Notebook: a 63-residue minibinder against a calcineurin-like phosphoesterase domain protein

The target is a calcineurin-like phosphoesterase domain-containing protein from Desulfobacterales; the chain shown may be one domain of it.

Target sequence: MIVYTDMHIFGAHPKIHEPLTFGPDTFYIGDIVDLKNCPKSQIPEARKLIEHIEKNAGDNYLPGNHELSYGNKPFIKYNRVLLTHGDMFFWPQKKIVHWRGGGIKAGMSLPLWLTFRLKNYFRELLPKNICPEAYKRIYETATAPAHKCHTVIIGHEHPSQILKKTYAQNNGPPIDLYILPRGRHVLDIQIN
Starting binder sequence: LKLELPGKLTDKERRILDIAQRFLNGQISDDEFRAAMARFSFDTRRRFVEKFKDALDAFFDSV

The predicted pose of the binder on its target:
Amino acid sequence: MIVYTDMHIFGAHPKIHEPLTFGPDTFYIGDIVDLKNCPKSQIPEARKLIEHIEKNAGDNYLPGNHELSYGNKPFIKYNRVLLTHGDMFFWPQKKIVHWRGGGIKAGMSLPLWLTFRLKNYFRELLPKNICPEAYKRIYETATAPAHKCHTVIIGHEHPSQILKKTYAQNNGPPIDLYILPRGRHVLDIQIN
Amino acid sequence: LKLELPGKLTDKERRILDIAQRFLNGQISDDEFRAAMARFSFDTRRRFVEKFKDALDAFFDSV
């Protein structure tokens, strides 16, 4: 399967190394385009790209928190694999509703945009630590009766490498969690 | 915007600060910034951010 996440195209720190491809096993799990941190003059082009991805990926697209008001689709279920952006595991519900519900204005001024580029450059030099409470919430979501997945794939956190964690469960297969870095990923994951 | 760091800076730290300030002022492009920063090792750049993390966080939070 192929997964795209957190490229932040038009943003203060884009990762654009691979062409955007579409297919039944190709997924877009949010923050592909950064409307929040987009120069104001580029907002029309950024919206056009989001809408192009929505049209071509269909059910295999979900918005992230930086795509703002492009909907609240929480999950993609691909057999026993659950894909989501992941902000729900790290942010309080009020913050999610504020960002995704039109409380955040698209675009930023040039001085603020330069500041965010520098901030993101420095942040990527530091190691990423995922708190135990976030891992617990992810496990609870994967095992929920409505999902019954053995694998969860998320983005949002921008780790420097794929973070994998495996949970034992009673009366079932182990549950695998993948937290993906920014970009395009080819994953060899059993979906059944 | 003026990025200020506490204490006496080493020569390397002052050079990194100057590159960052020129970028914030719009005086150098993203490519020029990345090229200038790439003249320092990864460990040098990481140690700079680790040493000044609180001052950098305060600066970015103030904007």

The structures and the effects of edits reported here are all computed, not measured: plausible, but untested.

The site on the target is mostly a helical stretch from Leu112 to Leu125, continuing into Leu126 and Pro127, with Lys15 on a nearby loop. It is largely greasy (Leu114, Leu118, Phe122, Leu125), with Tyr121 among the leucines and positive charge at Lys15, Arg117 and Lys119. The starting binder lays three helices against it. Ala20, Phe23 and Leu24 on helix 1 meet Leu118 and its neighbors; on helix 2, Asp30 pairs with Arg117 while Phe33 and Met37 reach Tyr121; on helix 3, Phe42, Arg45, Val49, Lys53, Leu56 and Phe60 cover the stretch from Leu118 to Leu126. Each mutant below is compared with the best design so far, which at first is the starting binder.

1. When p.Leu17His is introduced on helix 1, the complex with the target is predicted to be about as tight as before. Leu17 has no steady contact with the target, and neither does His17. An edit away from the contact surface plausibly has little to disturb. The starting binder remains the best design so far.

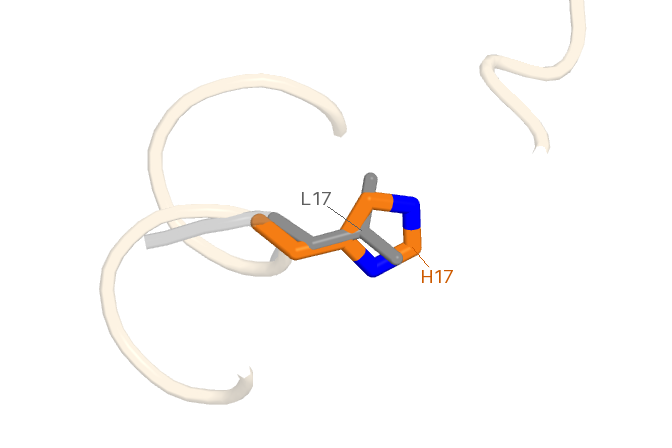
Close-up of p.Leu17His, old side chain gray and new one orange, with no target residue close enough to be drawn (target residues are blue in these views). Throughout, dashed lines are the polar contacts of just the one model drawn; a bond that most other predictions lack is treated as absent in the text.

2. In the p.Arg45Tyr variant, recognition of the target is predicted to be far poorer than in the best design so far. Arg45, on helix 3, hydrogen-bonds to the target's Tyr121 and lies against its Leu125. The model finds no reliable placement for Tyr45, so the new contacts cannot be read. Losing arginine's long, charged side chain may be part of the cost. The edit is not kept.

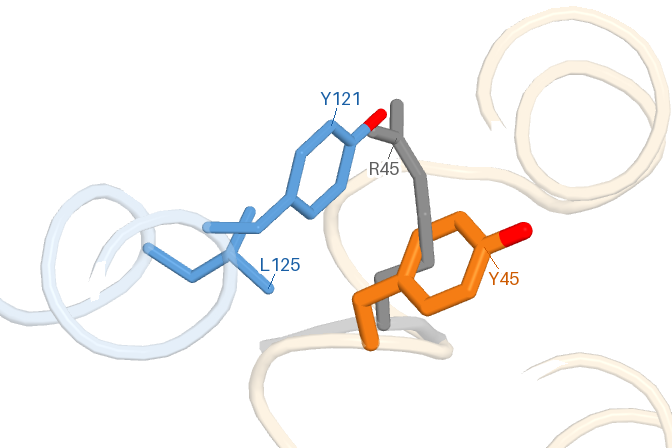
Close-up of p.Arg45Tyr with target residues Tyr121 and Leu125.

3. It is through p.Ala20Ser that the binder is modified next, and its predicted affinity for the target rises. Residue 20 sits on helix 1 against the target's Leu118, and the serine keeps that contact. Elsewhere, the binder's Arg34 loses a hydrogen bond to the target's His13. The listed contacts do not explain the gain. Ser20 is carried forward, and this mutant becomes the best design so far.

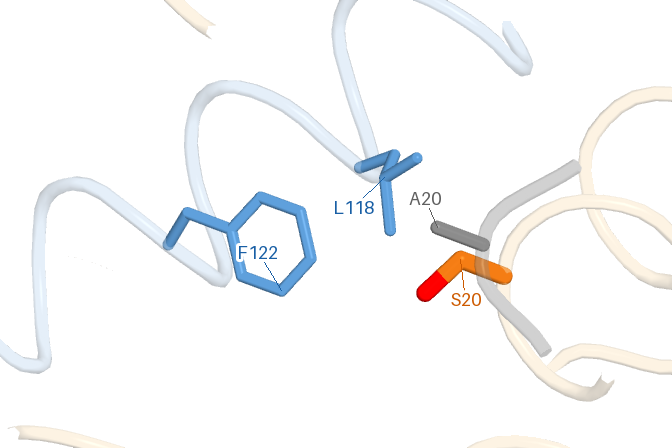
Close-up of p.Ala20Ser with target residues Leu118 and Phe122.

4. As a result of p.Gly26Leu, much predicted affinity toward the target is lost. Gly26 lies in the loop after helix 1, only just within reach of the target's Leu114. Leu26 makes fuller contact with Leu114, and the binder's Phe59 gains Thr115. More greasy contact does not help here; the bulk of the new side chain may be poorly tolerated in this loop. Gly26 stays.

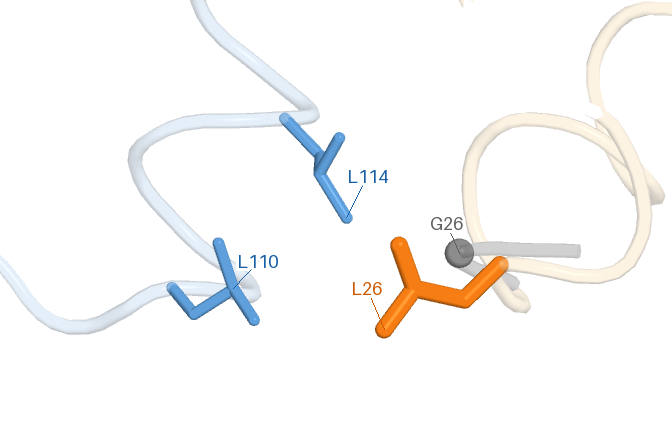
Close-up of p.Gly26Leu with target residues Leu110 and Leu114.

5. Relative to the best design so far, p.Asp30Glu is predicted to make the binder a poorer binder of the target. On helix 2, Asp30 forms a salt bridge with the target's Arg117 and also touches Lys15. Glu30 keeps the salt bridge but loses Lys15. The charge is unchanged, so the longer side chain may simply fit less well. Asp30 stays.

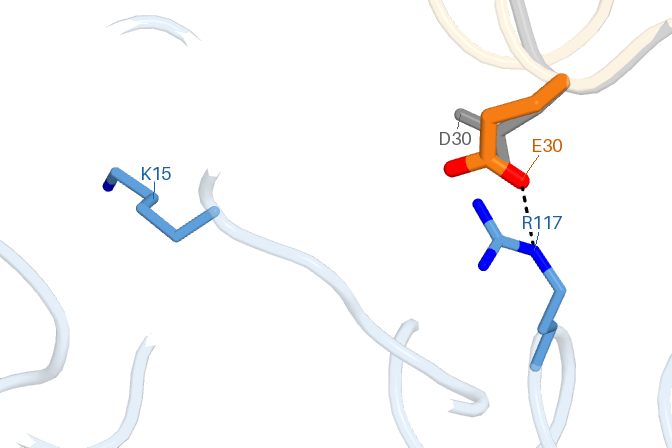
Close-up of p.Asp30Glu with target residues Lys15 and Arg117.

6. p.Ser20Asp is predicted to weaken binding severely. Ser20 rests against the target's Leu118 on helix 1, whereas the model gives Asp20 no dependable position. A likely reason is that a negative charge is poorly suited to a spot facing leucine. Ser20 stays.

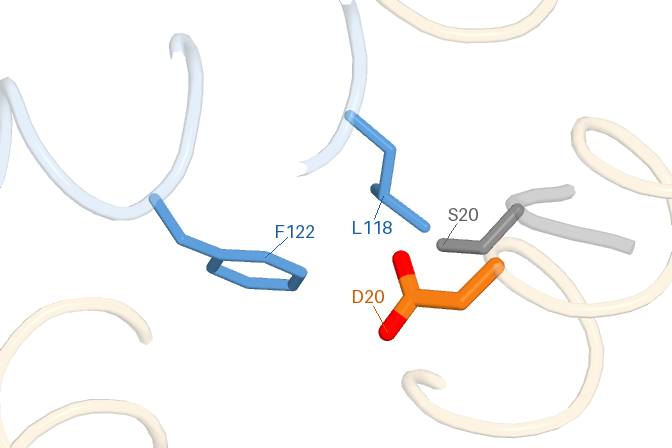
Close-up of p.Ser20Asp with target residues Leu118 and Phe122.

7. When p.Arg45Tyr is introduced again, now alongside Ser20, the complex with the target is once more predicted to be far weaker. Arg45 still offers its hydrogen bond to the target's Tyr121 and its contact with Leu125, and Tyr45 again has no trustworthy placement. The change at position 20 does not rescue the edit, and Arg45 stays.

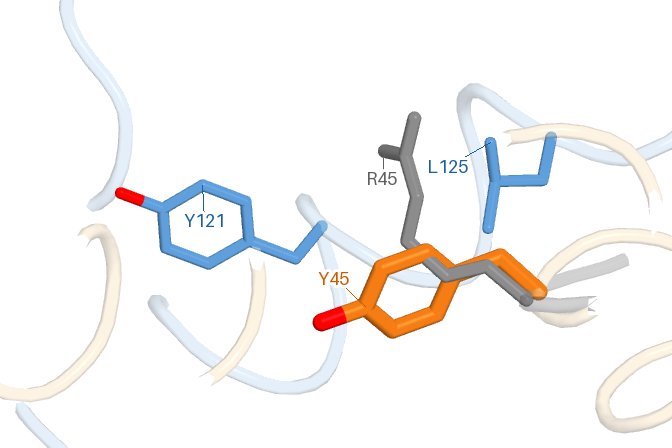
Close-up of p.Arg45Tyr, in the Ser20 background, with target residues Tyr121 and Leu125.

8. In the p.Ser20Val and p.Phe33Met variant, recognition of the target is predicted to be poorer than in the best design so far. Val20 keeps the target's Leu118 and adds Phe122. On helix 2, Phe33 touches Leu118 and Tyr121, but Met33 keeps only Tyr121. The binder's Arg34 gains Tyr121, while its Phe48 loses Phe122. Loss of an aromatic side chain at position 33 may contribute, but the two edits are not separated. Neither is kept.

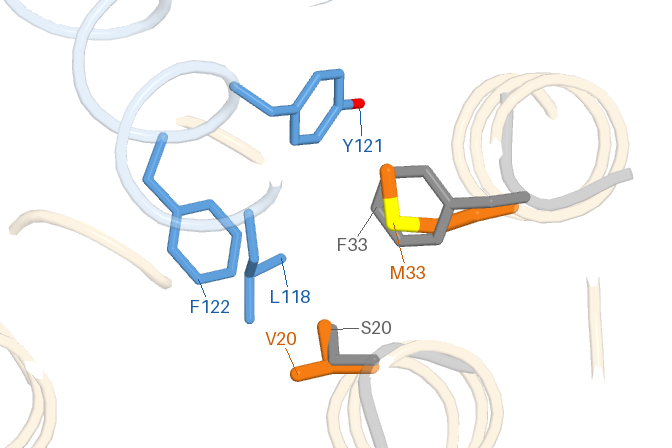
Close-up of p.Ser20Val and p.Phe33Met with target residues Leu118, Tyr121 and Phe122.

9. It is through p.Asp30Trp and p.Arg34Lys, both on helix 2, that the binder is modified, and its predicted affinity for the target falls. Trp30 gives up the salt bridge with the target's Arg117 and the contact with Lys15, though it lies against His13, Arg117 and Tyr121. Arg34 touches Pro14; Lys34 has no steady contact. The binder's Val49 gains Leu125. Replacing a negative charge with a large neutral ring beside basic residues may hurt, but the pair is tested only together. Neither edit is kept.

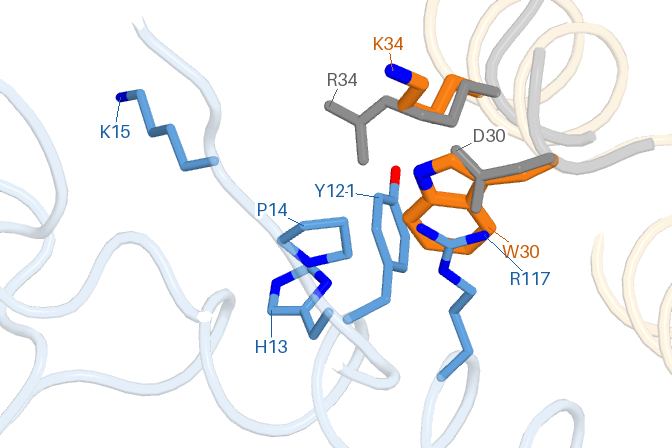
Close-up of p.Asp30Trp and p.Arg34Lys with target residues His13, Pro14, Lys15, Arg117 and Tyr121.

10. As a result of p.Gly26Phe, predicted affinity toward the target is lost, and by a large margin. Gly26 only grazes the target's Leu114, while Phe26 contacts both Leu110 and Leu114. As with leucine at this loop position, added contact comes with a worse prediction, which again suggests that bulk is the problem. Gly26 stays.

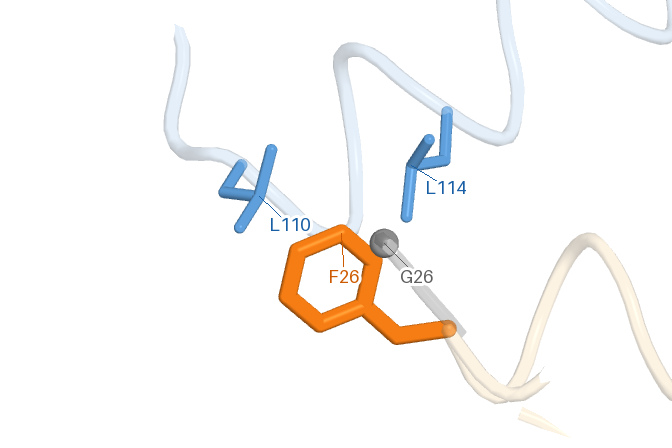
Close-up of p.Gly26Phe with target residues Leu110 and Leu114.

11. Relative to the best design so far, p.Gly26Ala and p.Arg34Val together are predicted to make the binder a better binder of the target. Ala26 remains at the edge of the target's Leu114, much like glycine. Arg34 gives up Pro14, and Val34 comes only marginally near Arg117. Removing a positive charge close to the target's basic residues may help, but the edits are not tested apart. Both are carried forward, giving a new best design so far.

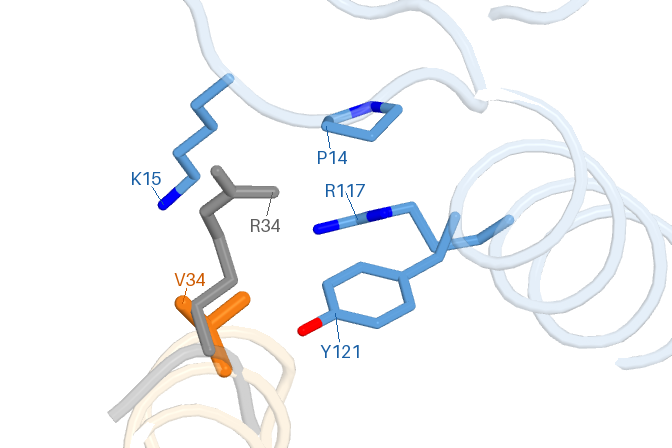
Close-up of p.Arg34Val with target residues Pro14, Lys15, Arg117 and Tyr121.

12. p.Ser20Leu and p.Phe60Met, made together, are predicted to weaken binding. Leu20 keeps the target's Leu118 and adds Phe122. On helix 3, Met60 retains all of Phe60's partners: Thr115, Leu118, Lys119 and Phe122. Elsewhere the binder's Leu24 trades Thr115 for Leu114, Val63 gains Leu112, and Phe48 loses Phe122. The contacts do not settle which edit is responsible. Ser20 and Phe60 stay.

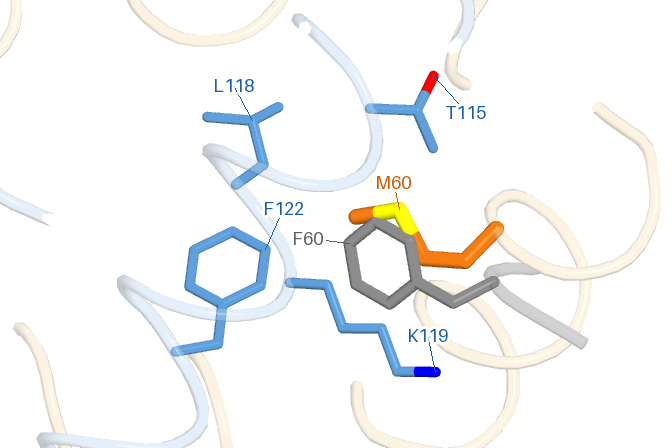
Close-up of p.Phe60Met with target residues Thr115, Leu118, Lys119 and Phe122.

13. When p.Phe23Leu and p.Asp30Gln are introduced, the complex with the target is predicted to be far weaker. On helix 1, Leu23 keeps the target's Arg117 and Leu118 but loses Leu114. Gln30 swaps the salt bridge with Arg117 for simple contact and gains a hydrogen bond to His13. The binder's Asp31 also loses its salt bridge with Lys15, and Arg46 its hydrogen bond to the backbone of Leu125; Val63 gains Leu112. The lost charge pairing may matter, but the edits' shares are unknown. Neither is kept.

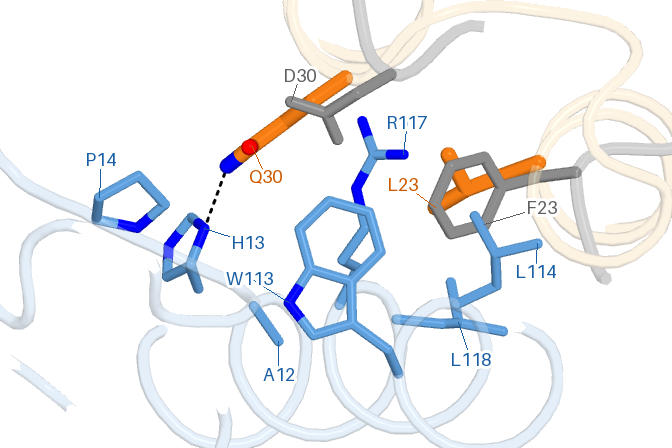
Close-up of p.Phe23Leu and p.Asp30Gln with target residues Ala12, His13, Pro14, Trp113, Leu114, Arg117 and Leu118.

14. In the p.Phe23Ile and p.Leu56His variant, recognition of the target is predicted to be roughly equal to that of the best design so far. Ile23 keeps only the target's Leu114, losing Arg117 and Leu118. On helix 3, His56 loses Leu56's contact with Phe122. Phe60 keeps Phe122 but drops Thr115, Leu118 and Lys119. Against this, the binder's Val49 gains Leu125, Phe52 gains Phe122 and Phe59 gains Leu118, which may compensate. The best design is unchanged.

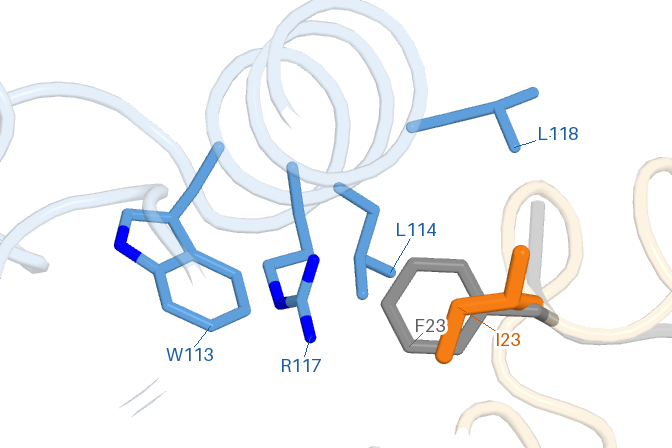
Close-up of p.Phe23Ile with target residues Trp113, Leu114, Arg117 and Leu118.

15. It is through p.Leu3Met and p.Phe60Gly that the binder is modified, and its predicted affinity for the target holds about steady. Met3, in a loop, makes fuller contact with the target's Leu118 than Leu3 does. Gly60 keeps only a faint touch on Thr115. The binder's Ile16 and Met37 gain Phe122 and Leu24 gains Leu114, while Arg45 loses Leu125 and Val63 loses Thr115. New greasy contacts may offset the missing ring. Neither edit is kept.

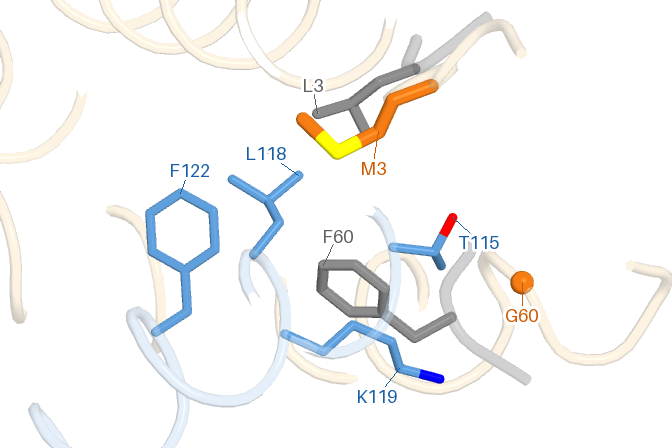
Close-up of p.Phe60Gly and p.Leu3Met with target residues Thr115, Leu118, Lys119 and Phe122.

16. As a result of p.Asp30Ala and p.Glu50Gln, predicted affinity toward the target is neither clearly gained nor lost. Ala30 has no salt bridge with the target's Arg117, only slight proximity to it and Trp113. On helix 3, Gln50 stays at the margin of Leu126, as Glu50 does. The salt bridge therefore does not look indispensable, unless the second edit masks a loss. The best design is unchanged.

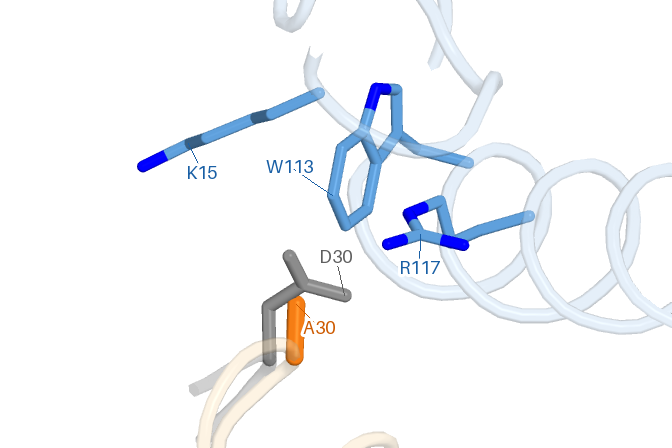
Close-up of p.Asp30Ala with target residues Lys15, Trp113 and Arg117.

17. Relative to the best design so far, p.Ser20Ala and p.Asp30Asn are predicted to make the binder a poorer binder of the target. Ala20 still meets the target's Leu118. Asn30 replaces the salt bridge with Arg117 by a hydrogen bond, and the binder's Asp31 loses its salt bridge with Lys15. Weaker charge pairing is a plausible cause, though the return to alanine at position 20 may contribute. Neither edit is kept.

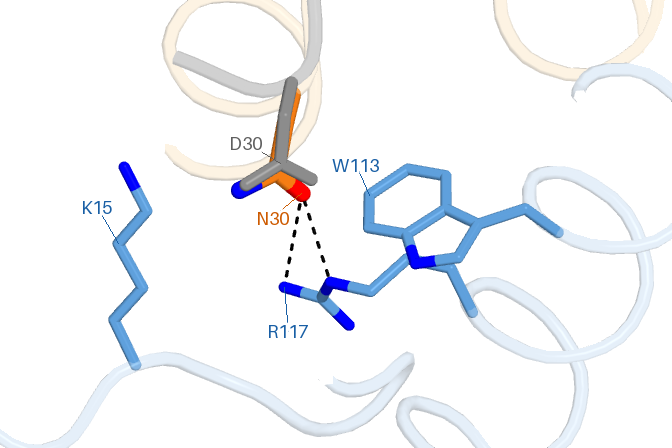
Close-up of p.Asp30Asn with target residues Lys15, Trp113 and Arg117.

The overall best is the mutant from paragraph 11, which carries p.Ala20Ser, p.Gly26Ala and p.Arg34Val. It is predicted to bind far better than the starting binder, with a confidently modelled interface.

Final binder sequence: LKLELPGKLTDKERRILDISQRFLNAQISDDEFVAAMARFSFDTRRRFVEKFKDALDAFFDSV

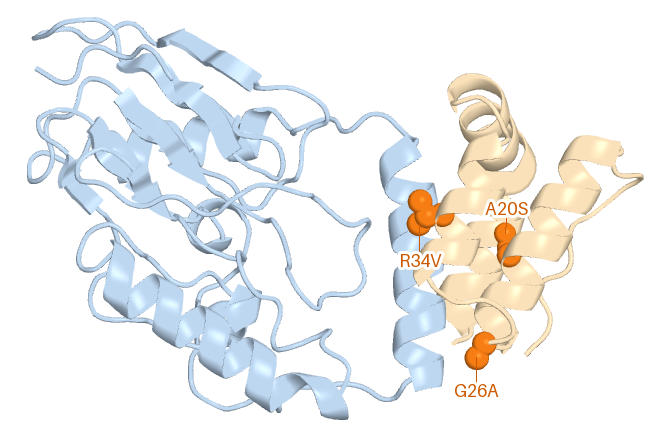
The whole final complex, target pale blue and binder pale orange, with the side chains that differ from the start as orange spheres.

What this target wants from a binder, as far as the predictions go, is a greasy surface edged with well-placed charge. Phe23, Leu24, Phe33, Phe42, Phe48, Val49, Leu56 and Phe60 cover the leucines and Phe122, and Met37 meets Tyr121. Not every one is irreplaceable: changes at 23, 56 and 60 are tolerated in some combinations, with other contacts shifting.

The clearest single position is 45, where the predictions favor arginine, and tyrosine fails badly twice. Position 20 favors a small serine: aspartate alone is far worse, and valine, leucine and alanine appear only in weaker pairs. Position 26 favors very small residues, since leucine and phenylalanine each cost much despite added contact; alanine is accepted alongside Val34, whose own share is unknown.

At position 30, aspartate facing Arg117 remains the safest choice. Glutamate alone is worse, and tryptophan, glutamine and asparagine sit in weaker pairs, yet alanine in a pair is about level, so the salt bridge looks useful rather than essential. The predictions advise against negative charge at position 20 and bulk at position 26, and against counting contacts as proof of better binding.